Antibody substitutions at a surface of fluoroacetyl-CoA thioesterase

The binder, an antibody Fv, covers a patch of β-strands and an adjoining acidic loop on fluoroacetyl-CoA thioesterase from Bacteroidota. Aromatic and aliphatic side chains lie among charged ones on this surface. All structures and effects described here come from computational prediction, with no laboratory measurement.

Target sequence: MKKQLTTGIRGELSIIVTEKDTAARYGSGLIEVFATPAMIGLMEATAQQSVMSHLPPGSITLGTEVNIKHLKATPIGKKVICYSELKVVDGRRLEFSVQAFDEEGEIGCGTHTRFIVDKEKFINKLNTGK

Starting design: VH: QVQLQESGPGLVKPSETLSLTCTVSGFSITKDRWHWVRQAPGKGLEWLGVIDEKGNAKYNTPFTSRLTISVDTSKNQFSLKLSSVTAADTAVYYCARTEVLTLSHWGQGTLVTVSS VL: EIVLTQSPDFQSVTPKEKVTITCRASQSIRSYLHWYQQKPDQSPKLLIKHAAYPASGIPSRFSGSGSGTDFTLTINSLEAEDAATYYCQQSKSYPWTFGQGTKLEIK

Modelled complex:
Amino acid sequence: MKKQLTTGIRGELSIIVTEKDTAARYGSGLIEVFATPAMIGLMEATAQQSVMSHLPPGSITLGTEVNIKHLKATPIGKKVICYSELKVVDGRRLEFSVQAFDEEGEIGCGTHTRFIVDKEKFINKLNTGK
Amino acid sequence: QVQLQESGPGLVKPSETLSLTCTVSGFSITKDRWHWVRQAPGKGLEWLGVIDEKGNAKYNTPFTSRLTISVDTSKNQFSLKLSSVTAADTAVYYCARTEVLTLSHWGQGTLVTVSS
Amino acid sequence: EIVLTQSPDFQSVTPKEKVTITCRASQSIRSYLHWYQQKPDQSPKLLIKHAAYPASGIPSRFSGSGSGTDFTLTINSLEAEDAATYYCQQSKSYPWTFGQGTKLEIK
């Protein structure tokens, strides 16, 4: 029996920042701190994973919008925890609040929008050259 | 899984030094910050101080002259020494781990009684 | 130092009731406010992180809200096992501080 997809569903993920997660490695900046795009990736992963068990069989979500602030630099070796909360369920459209913290405090926050799609149907459309 | 265990004498005479050790298992003490918190009988929680893996400590203001917190990374332990104790220092002493600004894991606590 | 004032100091409650406990900070602590539950003769247990996020394994009847100076812990349908003392704690700045506690007893 699958769980219902309702507002208030929360997600939580954490990482330790490594060289692969830095602005220098991403090319989005010049220094070895946790990159904004890496934080966005963590935020998307947190939101996406939080609802996976609530989706119809064969369905996934795809990210369509991120609107976030990156508030503070985080060095290599520090832990980052990301939280999400499902705020809106509007048909296939899902909106999340997202928030990330390091050991010194909040490092980012904002919103993220995802859409529910049937995985096989979506892949078939891509393969037909639309 | 992370576990913390306090150890030390349960009875300390006035004017002497209260000395406790927290043994950490299931996690390396070098990765987080470590706290002491106490609770006098029938009273609330009182934060005493924190130490990081490098030995940098911060103490609650009333304790700055009497409290020392130290870390022994080779034994995966951290310790508390409170000098010149009085009956007001009778309390349950807890060690605790910080996980991203929260006290996520606590020891069982140990009662220390200051009495003649 | 940042003072946290909880209300009420104690409350006698009936199972299934909704319980609200407040915590007020003497200055803004944004979302650096956490809630702990302490049952008799036990160590404190982390309940709510960063104002709103339940710790692992916490029943869904527990929720937190607020930011800045005013925070609320809510138990939406009290269970007998929820009889405990509840503490708020701020981690905005050292020294870290706790509220004075709110004791819940079962009628």

Binder residues carry the prefix H: (heavy chain) or L: (light chain), and target residues carry none. Numbering is sequential along each chain and follows no antibody scheme. Each variant is made from the incumbent, the best design so far.

At the start, H:Val100, L:Tyr32, L:His50 and L:Tyr53 together cover Ile81, Tyr83 and Phe101. Salt bridges join H:Arg33 to Glu104, H:Glu99 to Lys79 and L:Lys49 to Glu12.

Variant 1. Computed against the starting design, H:Leu101Val/L:Ala52Ser/L:Tyr53Met is strongly negative for binding. Beforehand, H:Leu101 in CDR-H3 rests against Glu103. In CDR-L2, the L:Ala52 backbone hydrogen-bonds to Arg10, while L:Tyr53 lies against Arg10 and Tyr83 and hydrogen-bonds to Gln99. The variant cannot be placed reliably on the target, and no single substitution can be blamed.

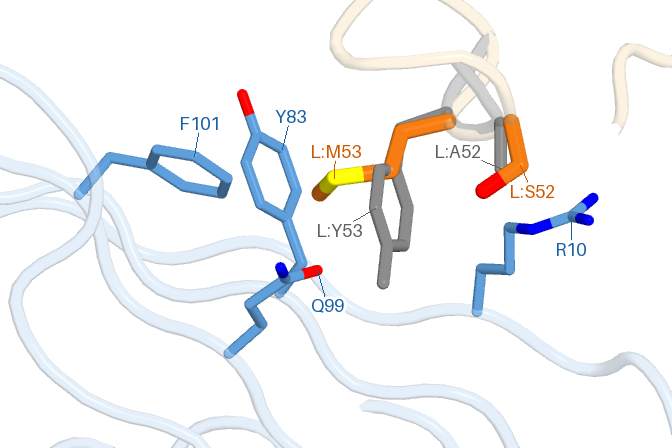
L:Tyr53Met and L:Ala52Ser are overlaid on the earlier pose, with old side chains gray, new ones orange and target Arg10, Tyr83, Gln99 and Phe101 blue. Dashes in these pictures mark polar contacts in a single prediction; the text goes by what most predictions agree on, which may be fewer bonds.

Variant 2. H:Leu101Arg/L:Lys49Asp/L:His50Val is predicted to make binding much weaker. In the incumbent, framework residue L:Lys49 pairs with Glu12, L:His50 in CDR-L2 contacts Tyr83 and Phe101, and H:Leu101 meets Glu103. No dependable binding mode emerges. Aspartate facing Glu12 plausibly turns attraction into repulsion, although the other substitutions may contribute.

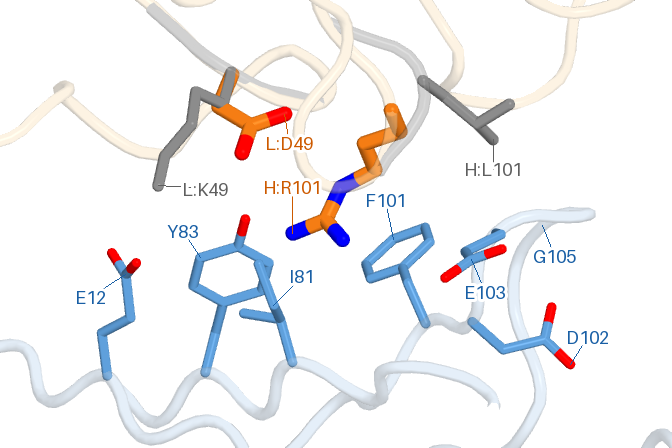
H:Leu101Arg and L:Lys49Asp are overlaid on the earlier pose near Glu12, Tyr83, Phe101 and Glu103.

Variant 3. In the model, H:Arg33Lys renders the binder stickier toward the target. This CDR-H1 position forms a salt bridge with Glu104 both before and after, so either positive side chain complements the acidic loop. The contacts do not explain lysine's advantage. The variant becomes the incumbent.

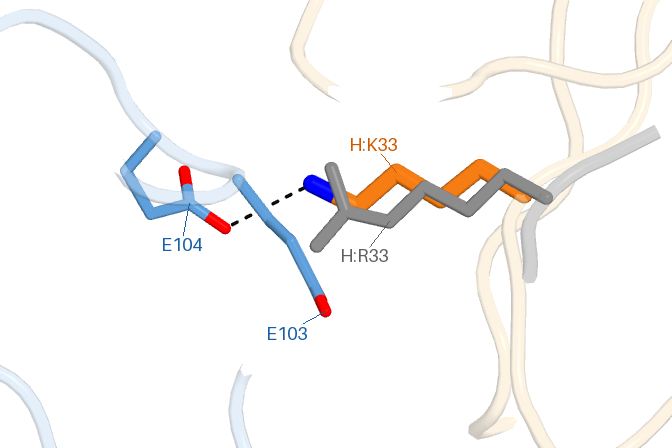
H:Arg33Lys is shown with Glu103 and Glu104.

Variant 4. For L:Lys49Met/L:His50Trp, the computed effect on binding is strongly negative, and the binder's position becomes uncertain. Methionine cannot keep the salt bridge to Glu12, and tryptophan may be too bulky where histidine meets Tyr83 and Phe101. Either could account for the loss.

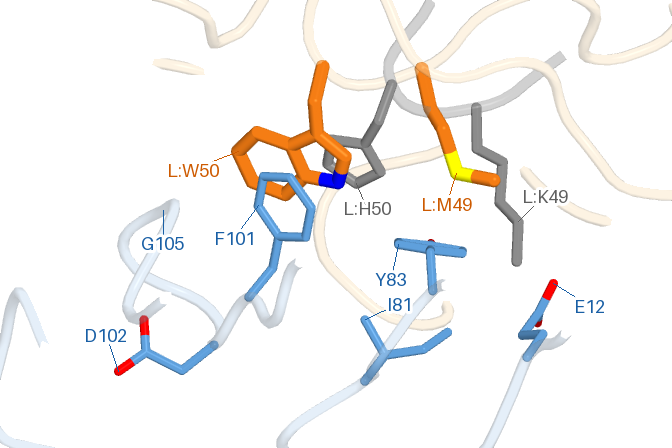
L:His50Trp and L:Lys49Met appear with Glu12, Ile81, Tyr83 and Phe101.

Variant 5. L:Tyr53Leu makes predicted binding much weaker. The tyrosine lies against Arg10 and Tyr83, whereas the leucine variant has no well-defined placement. Hydrophobicity alone appears insufficient here, perhaps because a flat ring fits against arginine and tyrosine better than a branched chain does.

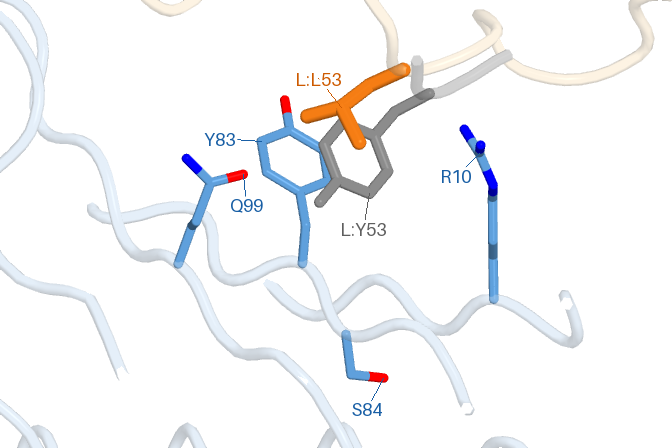
L:Tyr53Leu is shown with Arg10, Tyr83, Ser84 and Gln99.

Variant 6. As modelled, L:Tyr53Glu leaves the binder far less sticky toward the target. Glutamate could in principle pair with Arg10, but no reliable complex results. An opposite charge seems unable to replace the ring's packing against Arg10 and Tyr83.

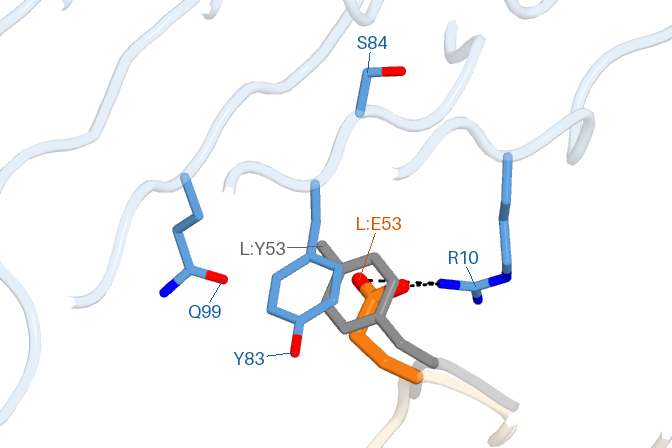
L:Tyr53Glu is shown with Arg10, Tyr83, Ser84 and Gln99.

Variant 7. Computed against the incumbent, H:Val100Trp/L:His50Ile is strongly negative for binding. H:Val100 in CDR-H3 sits among Lys79, Ile81 and Phe101, and L:His50 touches Tyr83 and Phe101. The variant has no trustworthy pose. Tryptophan may overfill the valine's site, but its effect is not separated from that of isoleucine.

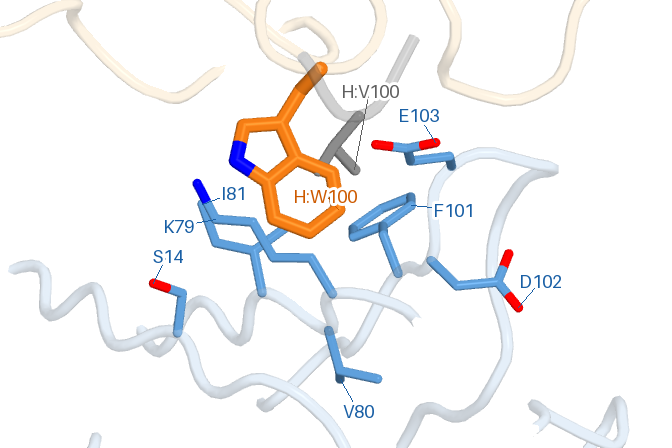
H:Val100Trp appears with Lys79, Ile81, Phe101 and nearby target residues.

Variant 8. H:Lys33Arg/L:Tyr53Arg is expected to make binding weaker. L:Arg53 keeps contact with Arg10 and Tyr83 and hydrogen-bonds to the backbone of Gly11 and Ser84, but it brings positive charge close to Arg10, and the L:Ala52 hydrogen bond disappears. H:Arg33 still pairs with Glu104 but approaches the like-charged Lys78 and undoes the favorable substitution of variant 3. Both changes may contribute, despite some added packing elsewhere.

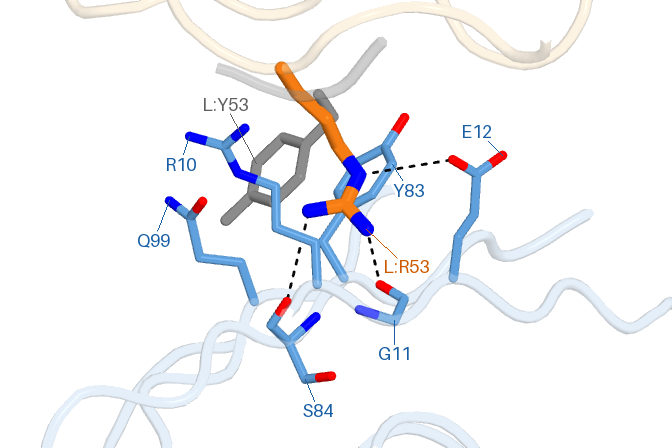
L:Tyr53Arg is shown with Arg10, Gly11, Tyr83 and Ser84.

Variant 9. In the prediction, H:Glu53Thr leaves the binder about as sticky as before. The CDR-H2 glutamate pairs with Lys78 but also lies near Glu103, while threonine makes no persistent contact. The lost attraction and the relieved repulsion may roughly cancel. The incumbent is retained.

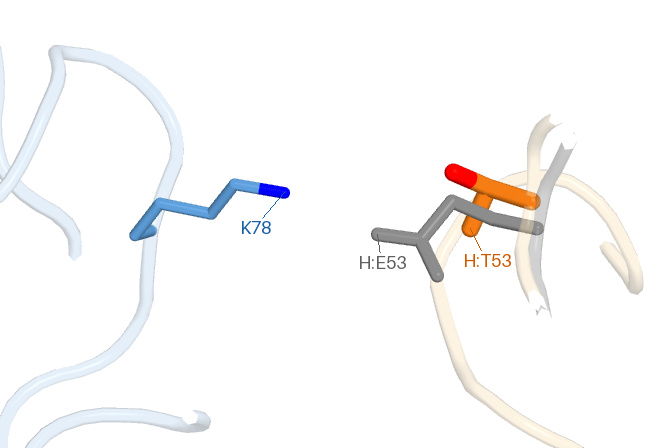
H:Glu53Thr is shown with Lys78.

Variant 10. For H:Thr30Ser/L:Tyr53Arg, the computed outcome is strongly negative for binding. Neither threonine nor serine at this CDR-H1 position engages the target steadily. L:Arg53 again sits close to Arg10, making repulsion a plausible cause, while H:Val100 loses contact with Lys79 and H:Leu101 with Glu103. Why the penalty exceeds that of variant 8 is uncertain.

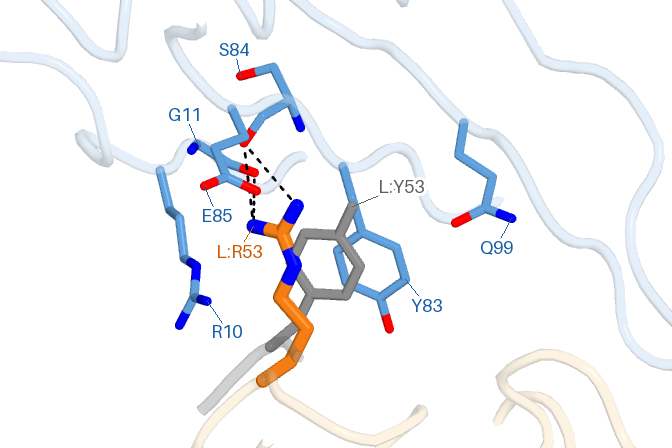
L:Tyr53Arg appears with Arg10, Gly11, Tyr83, Ser84 and Glu85.

Variant 11. H:Leu101Thr is predicted to make binding much weaker. Leucine rests against Glu103, and with threonine the binder cannot be positioned with confidence. This single substitution suggests that CDR-H3 needs leucine's reach or nonpolar surface, even beside an acidic loop.

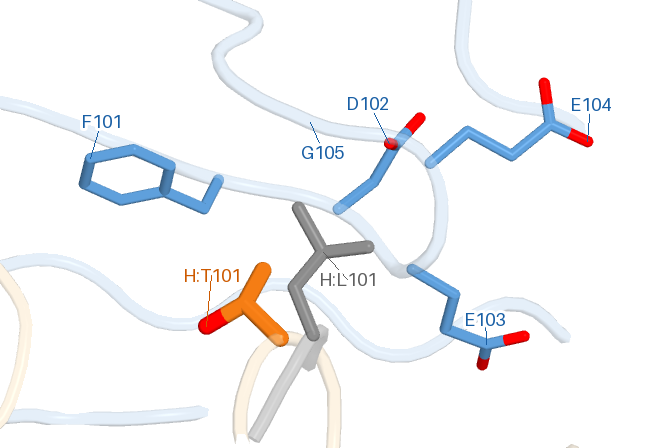
H:Leu101Thr is shown with target residues Phe101 through Gly105.

Variant 12. In the model, H:Asp32Ile/H:Glu53Asp/L:His50Val renders the binder stickier. H:Asp32 in CDR-H1 and H:Glu53 both lie near Glu103, whereas their replacements make no persistent contact, which may ease repulsion at the cost of the Lys78 salt bridge. L:Val50 keeps the contacts with Tyr83 and Phe101 using a smaller, nonpolar side chain. Elsewhere, H:Val100 reaches Asp102, H:Leu101 shifts from Glu103 to Gly105, and L:Tyr53 gains a hydrogen bond to the Ser84 backbone as L:Ala52 loses its bond to Arg10. No substitution can be credited alone, and all three pass into the new incumbent.

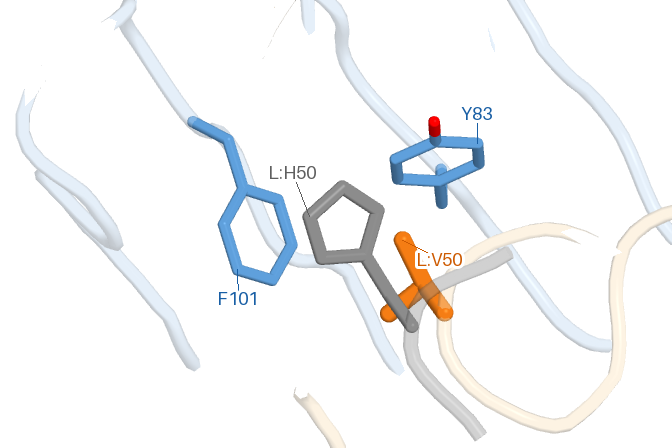
L:His50Val is shown with Tyr83 and Phe101.

Variant 13. Computed against the incumbent, H:Glu99Asp/L:Ser31Asn is positive for binding. The shorter acid in CDR-H3 preserves the salt bridge to Lys79. In CDR-L1, serine only grazes Gln99 and Phe101, whereas the longer asparagine hydrogen-bonds to Gln99. L:Tyr53 also settles against Ser84. The gain could reflect the new hydrogen bond, a less flexible salt bridge or both. Both substitutions are carried forward.

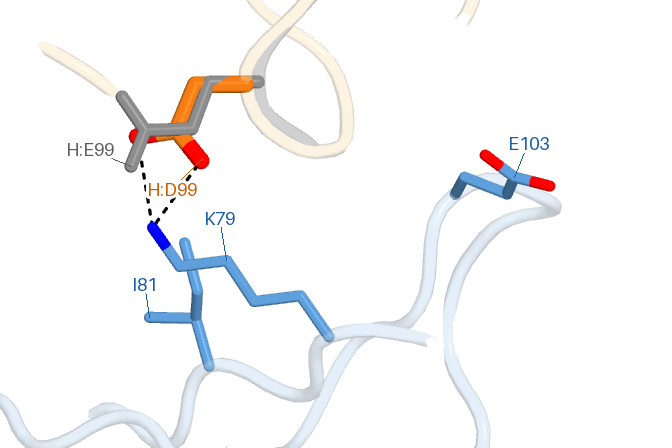
H:Glu99Asp appears with Lys79, Ile81 and Glu103.

Variant 14. H:Asp99Thr/L:Val50Ile/L:Ala52Asp makes modelled binding much weaker. L:Asp52 forms a salt bridge with Arg10, which alanine only brushes, and L:Ile50 still meets Tyr83 and Phe101. However, H:Thr99 gives up the salt bridge to Lys79, which now lies near the like-charged H:Arg97, and packing against Asp102 and Ser84 is lost. Leaving Lys79 unpaired may outweigh the new bridge, although this effect is not isolated.

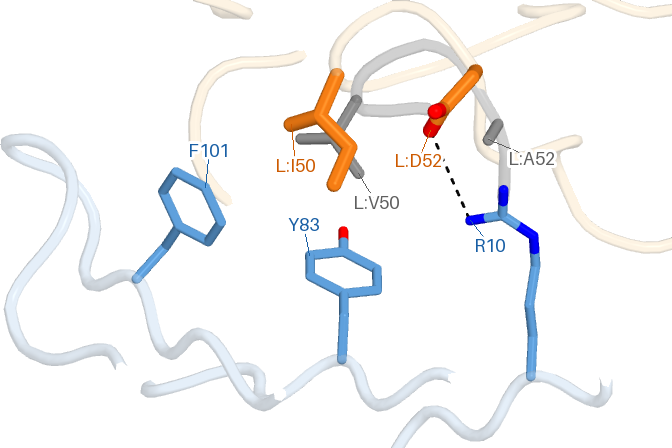
L:Val50Ile and L:Ala52Asp are shown with Arg10, Tyr83 and Phe101.

Variant 15. As predicted by the model, H:Leu101Thr/L:Arg30Ala/L:Lys49Tyr leaves the binder far less sticky. In the incumbent, H:Leu101 contacts Phe101 and Gly105, L:Arg30 in CDR-L1 pairs with Glu106, and L:Lys49 pairs with Glu12. No reliable pose remains. The threonine is already unfavorable alone in variant 11, so the cost of removing the positive charges is unknown.

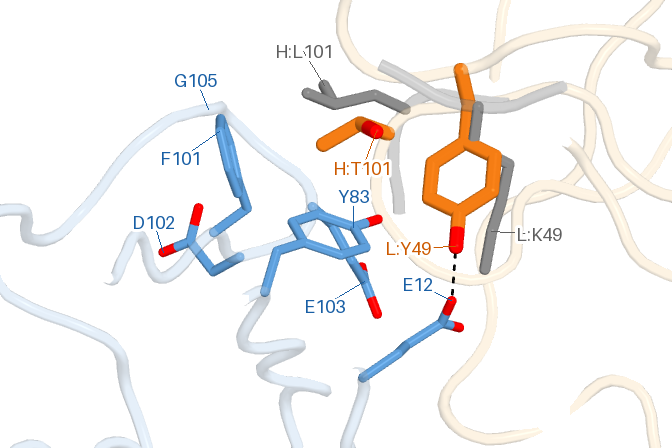
H:Leu101Thr and L:Lys49Tyr appear with Glu12, Tyr83, Phe101 and Gly105.

Variant 16. For H:Lys33Asp/H:Leu101Tyr/L:Tyr32Ser, the computed effect on binding is strongly negative, and the complex is poorly defined. Aspartate puts an acid where lysine pairs with Glu104, and tyrosine adds bulk where leucine meets Phe101 and Gly105. Serine replaces a CDR-L1 tyrosine that covers those same two residues and hydrogen-bonds to the Glu106 backbone. Any of these could be responsible.

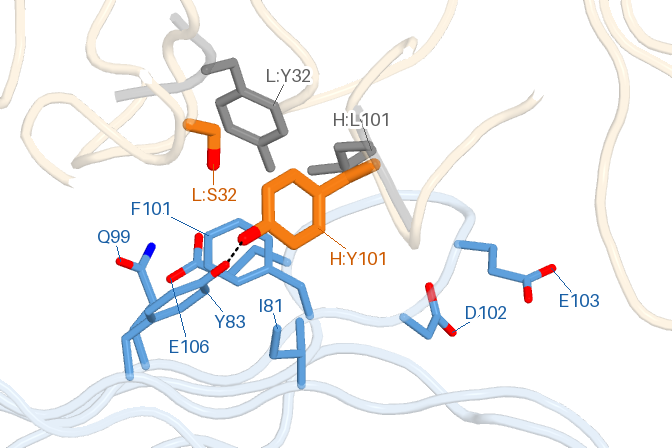
H:Leu101Tyr and L:Tyr32Ser are shown with Gln99, Phe101, Glu103 and Glu106.

The best design overall is variant 13, which carries H:Asp32Ile/H:Arg33Lys/H:Glu53Asp/H:Glu99Asp/L:Ser31Asn/L:His50Val. Its predicted binding is far better than that of the starting design, and its interface is modelled with confidence. In this complex, H:Asp53 does form a salt bridge with Lys78.

Final design: VH: QVQLQESGPGLVKPSETLSLTCTVSGFSITKIKWHWVRQAPGKGLEWLGVIDDKGNAKYNTPFTSRLTISVDTSKNQFSLKLSSVTAADTAVYYCARTDVLTLSHWGQGTLVTVSS VL: EIVLTQSPDFQSVTPKEKVTITCRASQSIRNYLHWYQQKPDQSPKLLIKVAAYPASGIPSRFSGSGSGTDFTLTINSLEAEDAATYYCQQSKSYPWTFGQGTKLEIK

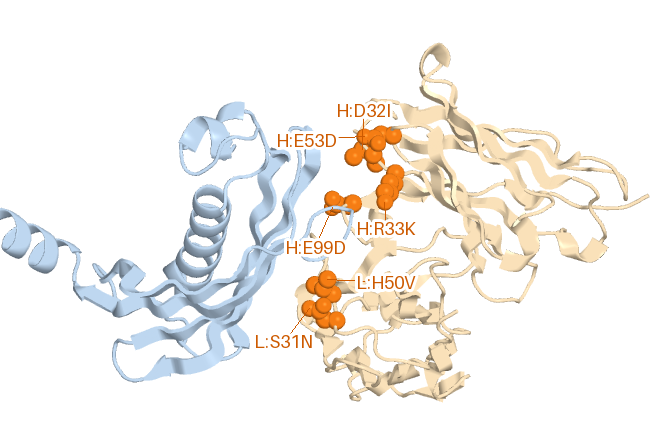
The whole final complex is shown with the target pale blue, the binder pale orange and side chains that differ from the start as orange spheres.

The predictions favor compact nonpolar side chains over Ile81, Tyr83 and Phe101, supplied by H:Val100, H:Leu101 and L:Val50 and flanked by the rings of L:Tyr32 and L:Tyr53. Single substitutions give the clearest support to L:Tyr53 over leucine or glutamate, H:Leu101 over threonine, and H:Lys33 over arginine.

Around this core, the favored design matches the target's charges. H:Lys33, L:Arg30 and L:Lys49 face Glu104, Glu106 and Glu12, respectively, while H:Asp99 faces Lys79 and L:Asn31 offers an amide to Gln99. The acid facing Lys78 appears dispensable. On the less direct evidence of combined substitutions, the predictions argue against crowding acids near Glu103, placing positive charge beside Arg10, adding bulky aromatics to the core, or removing the charged partners of Glu12 and Lys79.